Q: The target is the excisionase family DNA binding protein from Microbacterium natoriense: MNDDNRQGQLPIDLPGLPRLFTIPQLAEYFGVSVRTVEGWNSRGGGPRSVKIGRHVRYTEDSIREYLASRSVT

The starting binder is a nanobody, numbered sequentially along its chain: QVQLQESGGGLVQAGGSLRLSCAASGTIDSIVPMGWYRQAPGKEREFVATINWEGITNYADSVKGRFTISRDNAKNTVYLQMNSLKPEDTAVYYCAVRLVSELRSRYWGQGTQVTVSS

The two are predicted to dock like this:
């Protein structure tokens, strides 16, 4: 069975836009629960988010800035 | 150029225990989370547990209280202690890691079979 389970697909691959992560994709990348990320959006914390329409998204830049501030090395 | 090597799988009776290990090697920068996923025949791969760089753990509801994830940073190794095993835990267990340098790719091991007989 050829099952390509590598997670090389981008979190969101929108033509002509910066690469964006959804709340579930961010949670998976950080190894935290979706509820944790939702808590960041309602009460603060975590990487800076952007809104596209009604959807919360995260840019690569905001993720990298957050990781740097958390001393992930 | 990260290699993941799982071990510790096998056949066990319901109610038993197993401990899985996954060692990461190769060209490793900072690890964001490292953890375990599983795939039973005919099903999609599902999340089991992760531990991140701060030691924060996250578990699927189906394994909470029975499975414990831990990490040995000196060995770049993650462990999954699986207690009170049930037949529905039967699956191939895959180790996975995310790195700081690569936001788009998750690295996977080849998997280790866990079979829980009733």
């Amino acid at each position: 069975m050829n099952d390509d389970n590598r997670q090389g697909q981008l979190p969101i691959d929108l033509p002509g836009l910066p690469r964006l992560f959804t709340i579930p994709q961010l949670a998976e990348y950080f190894g935290v629960s979706v509820r944790t990320v939702e808590g960041w959006n309602s009460r603060g914390g975590g990487p800076r988010s952007v809104k596209i329409g009604r959807h919360v998204r995260y840019t690569e830049d905001s993720i990298r800035e957050y990781l740097a501030s958390r001393s992930v090395t | 150029q990260v290699q993941l090597q799982e071990s510790g799988g096998g056949l066990v009776q319901a109610g038993g225990s197993l401990r899985l290990s996954c060692a990461a090697s190769g060209t490793i920068d900072s690890i964001v989370p490292m953890g375990w996923y599983r795939q039973a025949p005919g099903k999609e791969r599902e999340f089991v547990a992760t531990i991140n760089w701060e030691g924060i753990t996250n578990y699927a509801d189906s394994v909470k209280g029975r499975f414990t994830i831990s990490r040995d940073n000196a060995k770049n190794t993650v462990y999954l202690q699986m207690n009170s095993l049930k037949p529905e835990d039967t699956a191939v267990y895959y180790c996975a890691v995310r790195l700081v340098s690569e936001l788009r790719s998750r690295y996977w091991g080849q998997g280790t079979q866990v079979t829980v007989s009733s």

A: Every structure and outcome here comes from computer prediction, not laboratory measurement.

Q: The first mutant is T50I/R106K. Binder T50 in CDR2 grazes target G31, and R106 in CDR3 forms a salt bridge with target E28. True or false: this would cost the binder some binding.

A: False; it gains predicted binding and becomes the template, the design that further substitutions build on. K106 keeps the bridge and I50 rests against target G31. Binder N58 gains a hydrogen bond to that glycine's backbone, and binder R98 settles against target E28. A closer fit may explain the gain, but neither substitution can be credited alone.

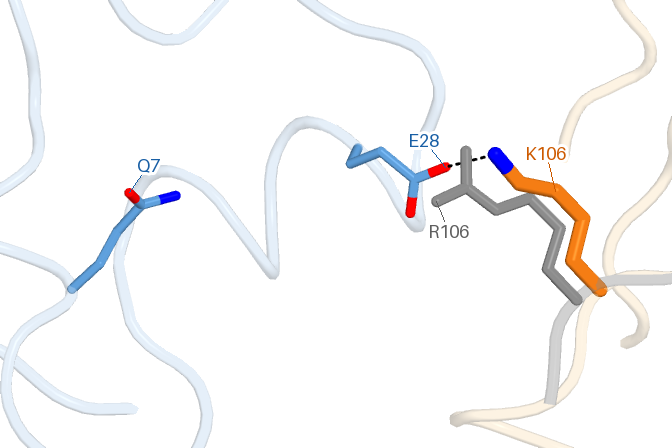
R106K beside target Q7 and E28, with the old side chain gray, the new one orange and target residues blue. These views use one predicted model apiece and draw its polar contacts as dashes; the text goes by what most predictions agree on, which may be fewer bonds.

Q: In CDR2, N52 lightly brushes target F30, G31 and V32, while N58 has that bond to G31. What is the net effect of N52I/N58T?

A: A large net loss in predicted binding, so the template stays. The mutant has no reliable placement on the target, which leaves each substitution's part unclear.

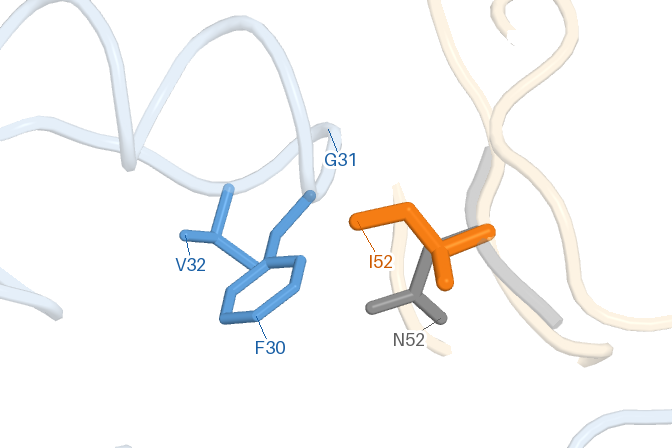
N52I laid onto the template's pose, near target F30, G31 and V32.

Q: Would N58G alone, removing the side chain that bonds to the backbone of target G31, disrupt binding?

A: Yes, predicted binding is severely disrupted, and N58 stays. No dependable pose emerges. Glycine offers no side-chain contact and makes the backbone more flexible, which may unsettle this end of CDR2.

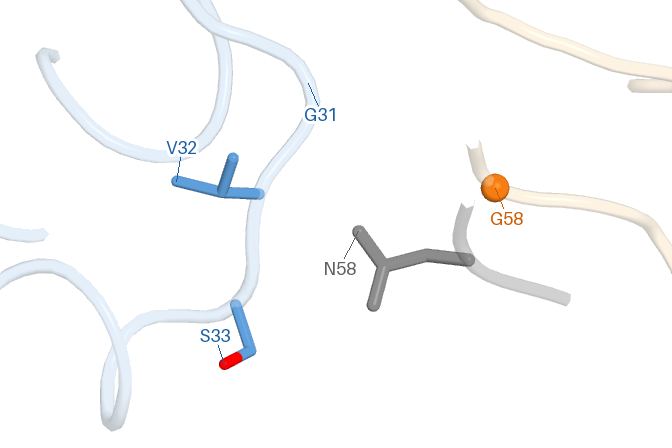
N58G beside target G31, V32 and S33.

Q: Binder V32 and P33 in CDR1 lie against target Y29 and F30, with P33 also on G31. In CDR3, R104 touches target R19 and F21 and pairs with E60, though R19 shares its positive charge. Does V32P/P33S/R104Y strengthen binding?

A: No, predicted binding gets weaker, and the template is kept. The mutant's position on the target is too uncertain for contacts to explain the loss.

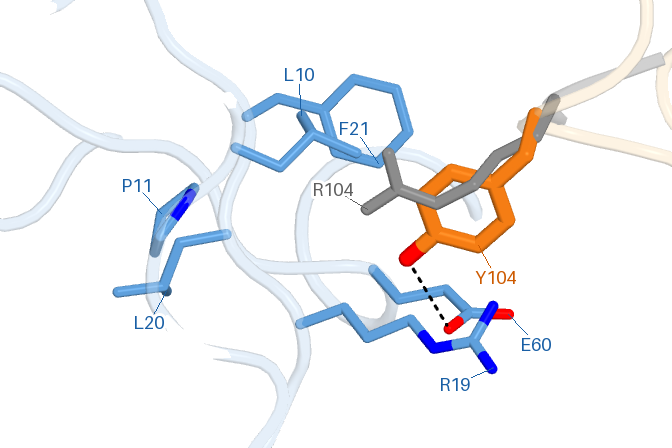
R104Y among target L10, P11, R19, L20, F21 and E60.

Q: P33T/R104W/S105A replaces the proline on target Y29 to G31, the arginine beside target R19, and a CDR3 serine with no lasting contact. Would you expect it to destabilise the complex?

A: No, the complex is predicted to be stabilised, and this becomes the template. T33 hydrogen-bonds to the backbone of target Y29 and touches F30. W104 spreads over target R19, L20, F21 and Q25 and hydrogen-bonds to E60, while A105 makes no consistent contact. Binder V32 and W53 also reach target L67 and Y66, respectively. The added hydroxyl, the broad ring and relief of charge repulsion could all contribute.

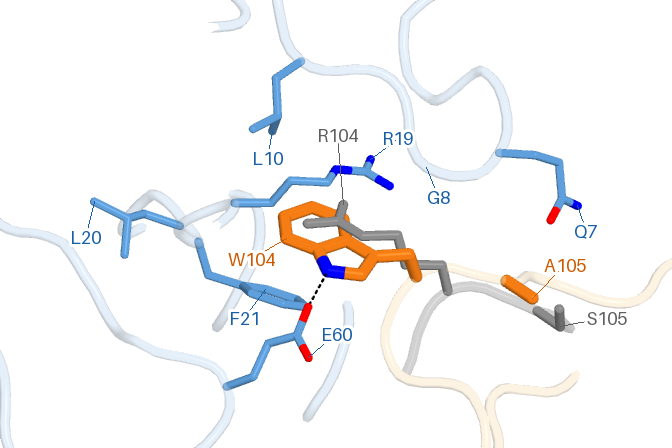
R104W/S105A with target Q7, G8, L10, R19, L20, F21 and E60.

Q: W53 in CDR2 nestles among target F30, Y66, L67, R70 and V72, and W104 covers the patch around target F21. Does W53D/W104S tighten or loosen the modelled complex?

A: It loosens the modelled complex greatly, so both tryptophans stay. No convincing arrangement is found, plausibly because two small polar side chains cannot replace so much aromatic surface.

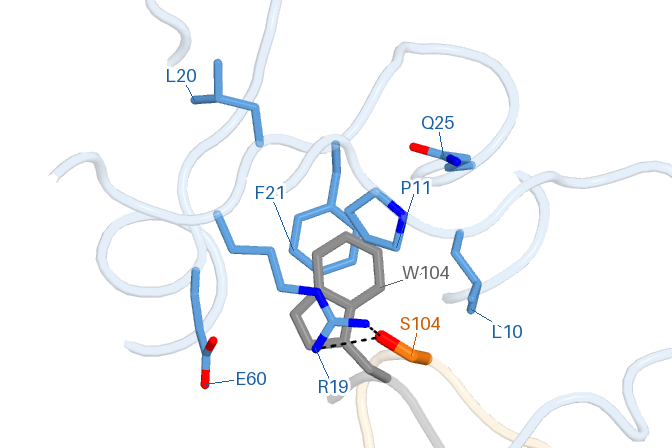
W104S with target L10, P11, R19, L20, F21, Q25 and E60.

Q: Binder N58 now contacts target G31 and V32, W104 covers its patch, and K106 pairs with target E28. True or false: N58L/W104S/K106R would cost some binding.

A: True, predicted binding is lost, and the template stands. L58 touches target V32 and S33, and R106 keeps the salt bridge, but S104 makes only a hydrogen bond to target R19. Binder V32 leaves target L67, and T33 loses its bond to target Y29. The missing ring is a likely cause, though it is not isolated here.

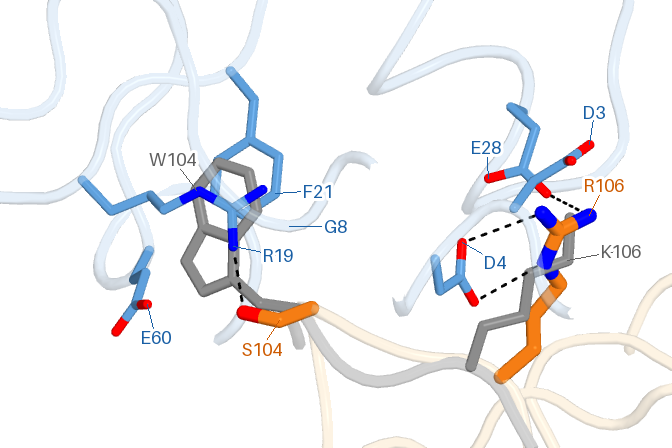
W104S/K106R with target D3, D4, G8, R19, F21, E28 and E60.

Q: Binder T33 and N52 hydrogen-bond to the target backbone at Y29 and F30, respectively, and S101 in CDR3 skims target R64. What is the net effect of T33R/N52L/S101Y?

A: A large loss in computed binding, so none is kept. There is no trustworthy pose to inspect. Arginine and leucine may fit poorly where short polar side chains approach the target backbone.

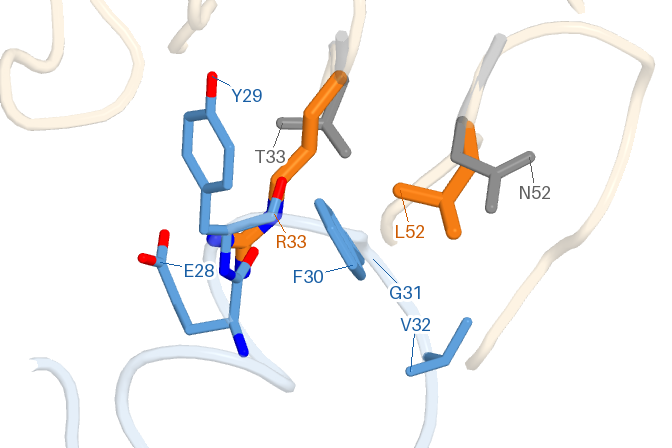
T33R/N52L overlaid on the template's pose, with target E28, Y29, F30, G31 and V32.

Q: V100 in CDR3 sits against target L67 and V72. Would V100L disrupt binding?

A: No, predicted binding looks about the same, and the template keeps valine. L100 holds both contacts, reaches target T73 and bonds through its backbone to target R64. However, binder V32 loses target F30 and L67, and W53 loses target Y66, so gains and losses may cancel.

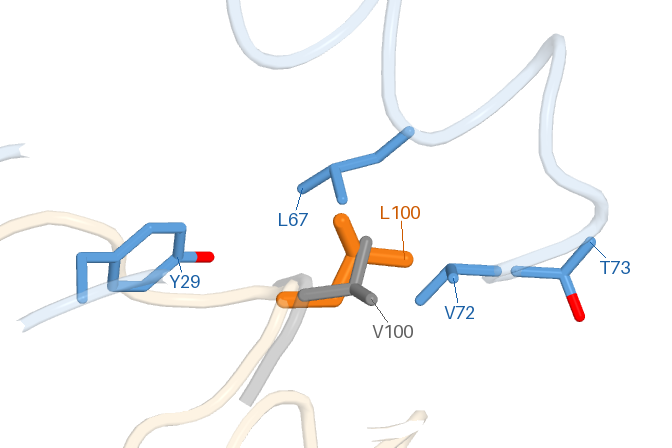
V100L beside target Y29, L67, V72 and T73.

Q: Binder N52 bonds to the backbone of target F30, I56 in CDR2 just reaches target G31 and V32, and the backbone of L99 in CDR3 bonds to target Y29. Does N52F/I56T/L99P strengthen binding?

A: No, predicted binding gets far weaker, and the template is unchanged. The mutant cannot be placed reliably. Phenylalanine cannot make asparagine's hydrogen bond, and proline restricts the backbone and removes its amide hydrogen, so either could be responsible.

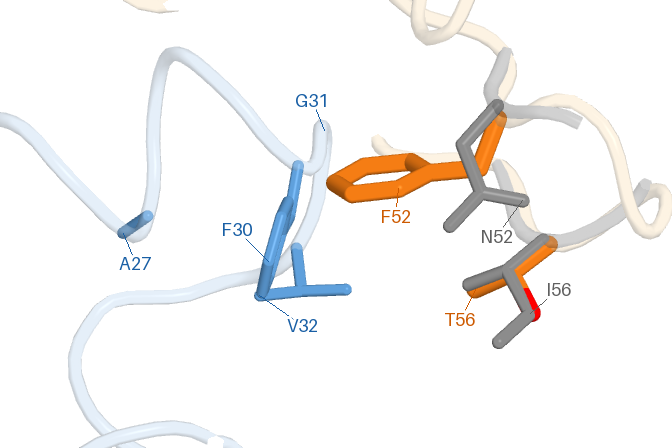
N52F/I56T superimposed on the template's pose, with target A27, F30, G31 and V32.

Q: Binder I50 rests on target G31. Would you expect I50T, restoring the starting residue, to destabilise the complex?

A: No, the modelled complex is stabilised, and this is the new template. T50 hardly meets target G31, and binder N58 loses its bond there. Binder T33, however, shifts its packing from target F30 to G31 and gains hydrogen bonds to both backbones. The smaller residue may let T33 settle in. A substitution carried along in a successful pair is therefore worth revisiting.

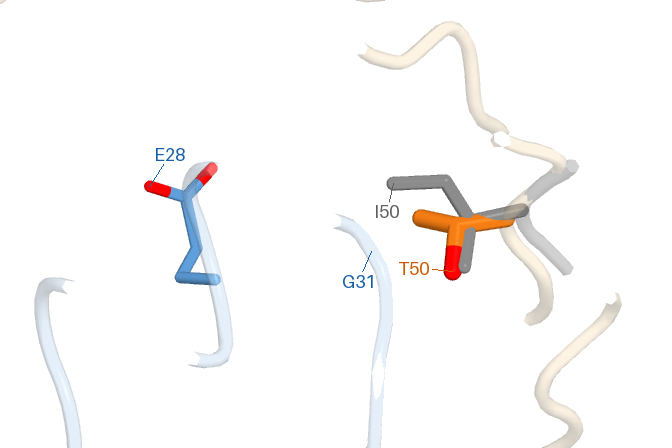
I50T beside target E28 and G31.

Q: Binder W104 now touches target Q9, R19, L20 and F21, with a backbone-to-backbone bond to Q9 and a hydrogen bond to E60. Does W104Y tighten or loosen the modelled complex?

A: It loosens it in the prediction, so tryptophan stays. Y104 retains target R19, F21 and the E60 bond but loses Q9 and L20. A single ring seems too small to span this patch.

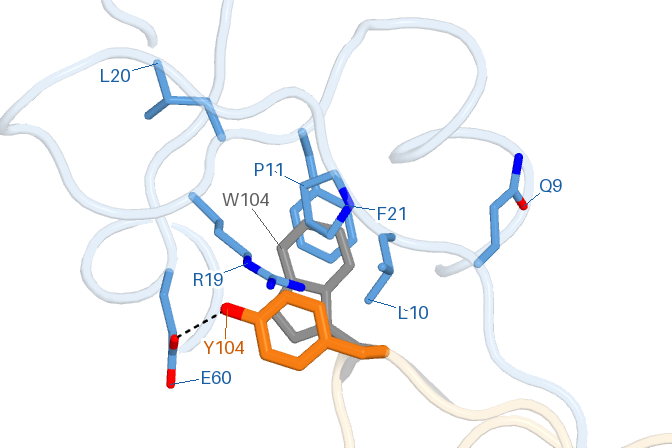
W104Y among target Q9, L10, P11, R19, L20, F21 and E60.

Q: E54 in CDR2 forms a salt bridge with target R70. In CDR3, L103 tucks among target F21, Y29, E60 and R64, and Y107 leans on target N5 and R6. True or false: E54Y/L103Q/Y107E would cost some binding.

A: True, much of the predicted binding is lost, and the mutant is dropped. No clear pose remains. Removing a salt bridge and making a tucked-in leucine polar are both plausible causes, but their effects cannot be separated.

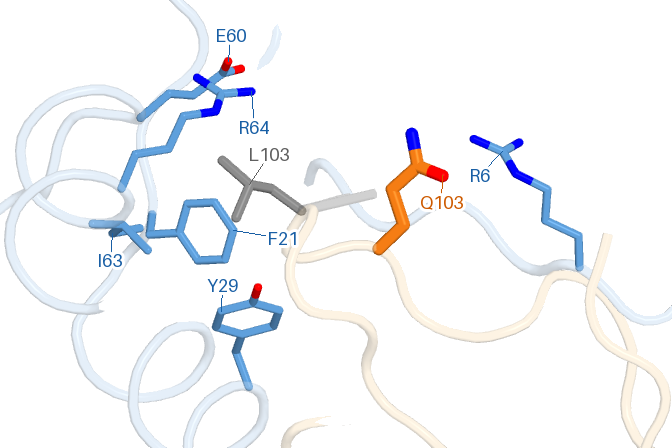
L103Q laid onto the template's pose, with target R6, F21, Y29, E60, I63 and R64.

Q: R98 in CDR3 pairs with target E28 and lies against Y29, while A105 now touches target R6. What is the net effect of R98K/A105S?

A: A net loss in predicted binding, so the template holds. K98 touches target E28 and Y29 without the salt bridge, and S105 has no stable contact. Binder S30 moves its hydrogen bond from the backbone of target T73 to V72. Arginine's shape may matter beyond its charge, though losing the alanine contact could also count.

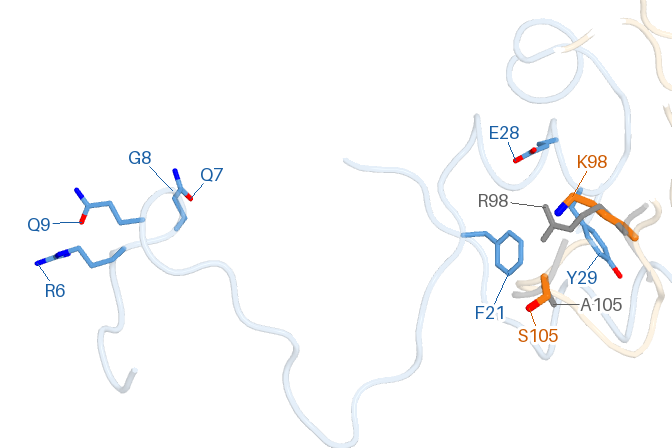
R98K/A105S with target R6, Q7, G8, Q9, F21, E28 and Y29.

Q: Binder W53 still sits among target F30, Y66, L67, R70 and V72. Would W53D alone disrupt binding?

A: Yes, predicted binding is badly disrupted, and W53 stays. D53 forms a salt bridge with target R70 but gives up the ring's packing. Binder S30 loses its bond to target T73 and V100 leaves target V72, although N58 regains its bond to target G31. A charge pair apparently cannot compensate for uncovering this largely hydrophobic surface.

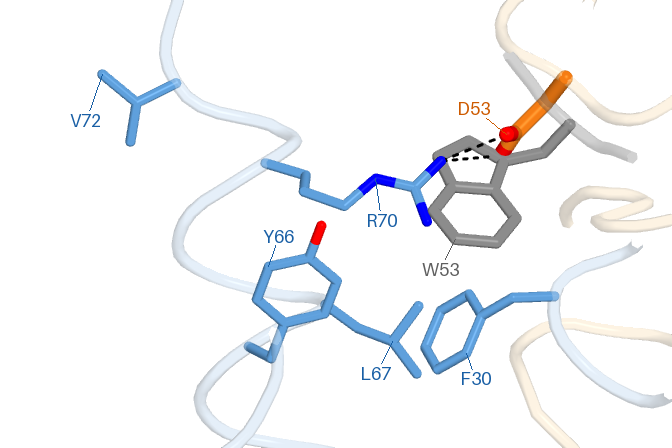
W53D among target F30, Y66, L67, R70 and V72.

Q: Binder T50 grazes target G31, N58 only brushes target G31 to S33, and L99 bonds through its backbone to target Y29. Does T50H/N58T/L99W strengthen binding?

A: No, computed binding gets weaker, and the template is retained. H50 presses on target G31, T58 skims it, and W99 keeps the backbone bond. Binder I56 and W104 gain contact with target V32 and P11, respectively, while K106 loses its packing against target E28. These contacts do not clearly explain the loss.

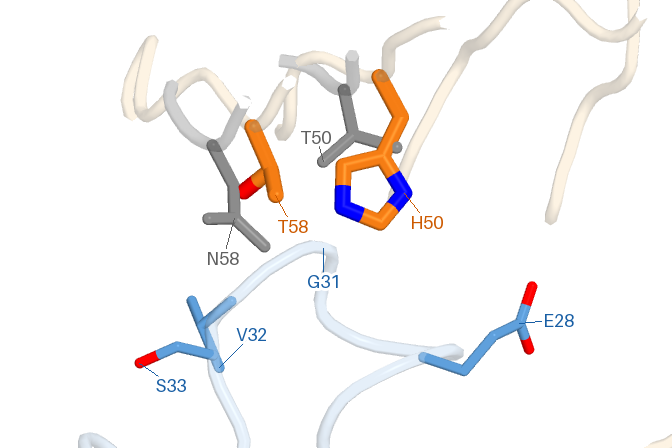
T50H/N58T with target E28, G31, V32 and S33.

Q: Binder Y107 leans on target N5 and R6. Would you expect Y107R to destabilise the complex?

A: No, predicted stability stays about the same, and the template keeps tyrosine. R107 finds no lasting partner, and binder V100 and K106 lose packing against target L67 and E28, respectively. The tyrosine's contacts seem to contribute little.

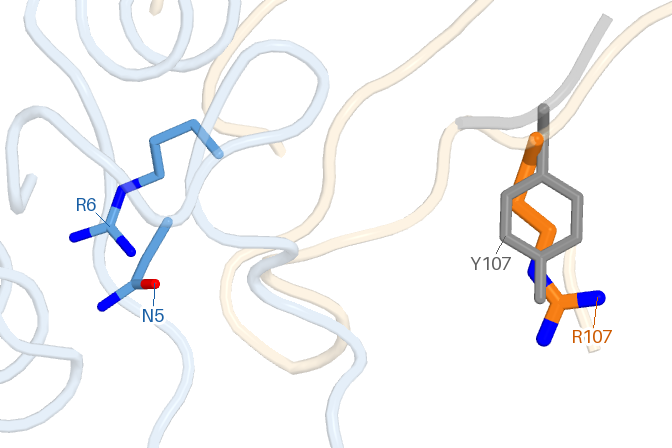
Y107R beside target N5 and R6.

Q: Binder V32 fits against target Y29, F30 and L67. Does V32W tighten or loosen the modelled complex?

A: It loosens the modelled complex sharply, so valine stays. W32 keeps those partners and adds target R70, but neighbouring binder T33 loses its bonds to the backbones of target F30 and G31, along with its packing on G31. The bulky ring probably pushes CDR1 out of position.

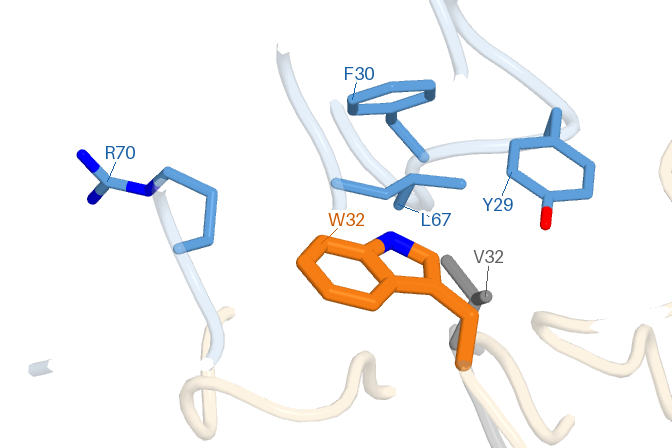
V32W among target Y29, F30, L67 and R70.

Q: Which design comes out best overall?

A: The template carrying P33T/R104W/S105A/R106K, with position 50 back to threonine. It is predicted to bind far better than the starting nanobody, with moderate confidence in the modelled interface.

Its sequence is: QVQLQESGGGLVQAGGSLRLSCAASGTIDSIVTMGWYRQAPGKEREFVATINWEGITNYADSVKGRFTISRDNAKNTVYLQMNSLKPEDTAVYYCAVRLVSELWAKYWGQGTQVTVSS

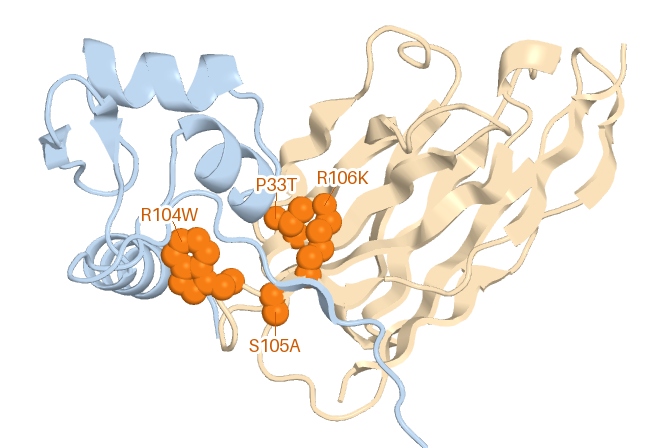
The whole final complex, with the target pale blue, the binder pale orange and side chains that differ from the start as orange spheres.

Q: What does this target want from a binder?

A: The predictions favor two broad aromatic side chains, each supported by a single substitution: W53 on the surface around target F30, Y66 and L67, and W104 across target Q9 and R19 to F21. They also favor a compact binder V32 and short polar T33, T50 and N52 facing the target backbone from Y29 to G31. Hydrophobic V100 and L103 add packing, R98 and K106 pair with target E28, and E54 pairs with target R70, although the evidence for most of these comes from combined substitutions.

Leucine at binder position 100 and arginine at 107 appear tolerated. The predictions argue against shrinking either tryptophan, putting glycine at 58 or adding bulk at 32, where an extra contact comes at the price of hydrogen bonds to the target backbone.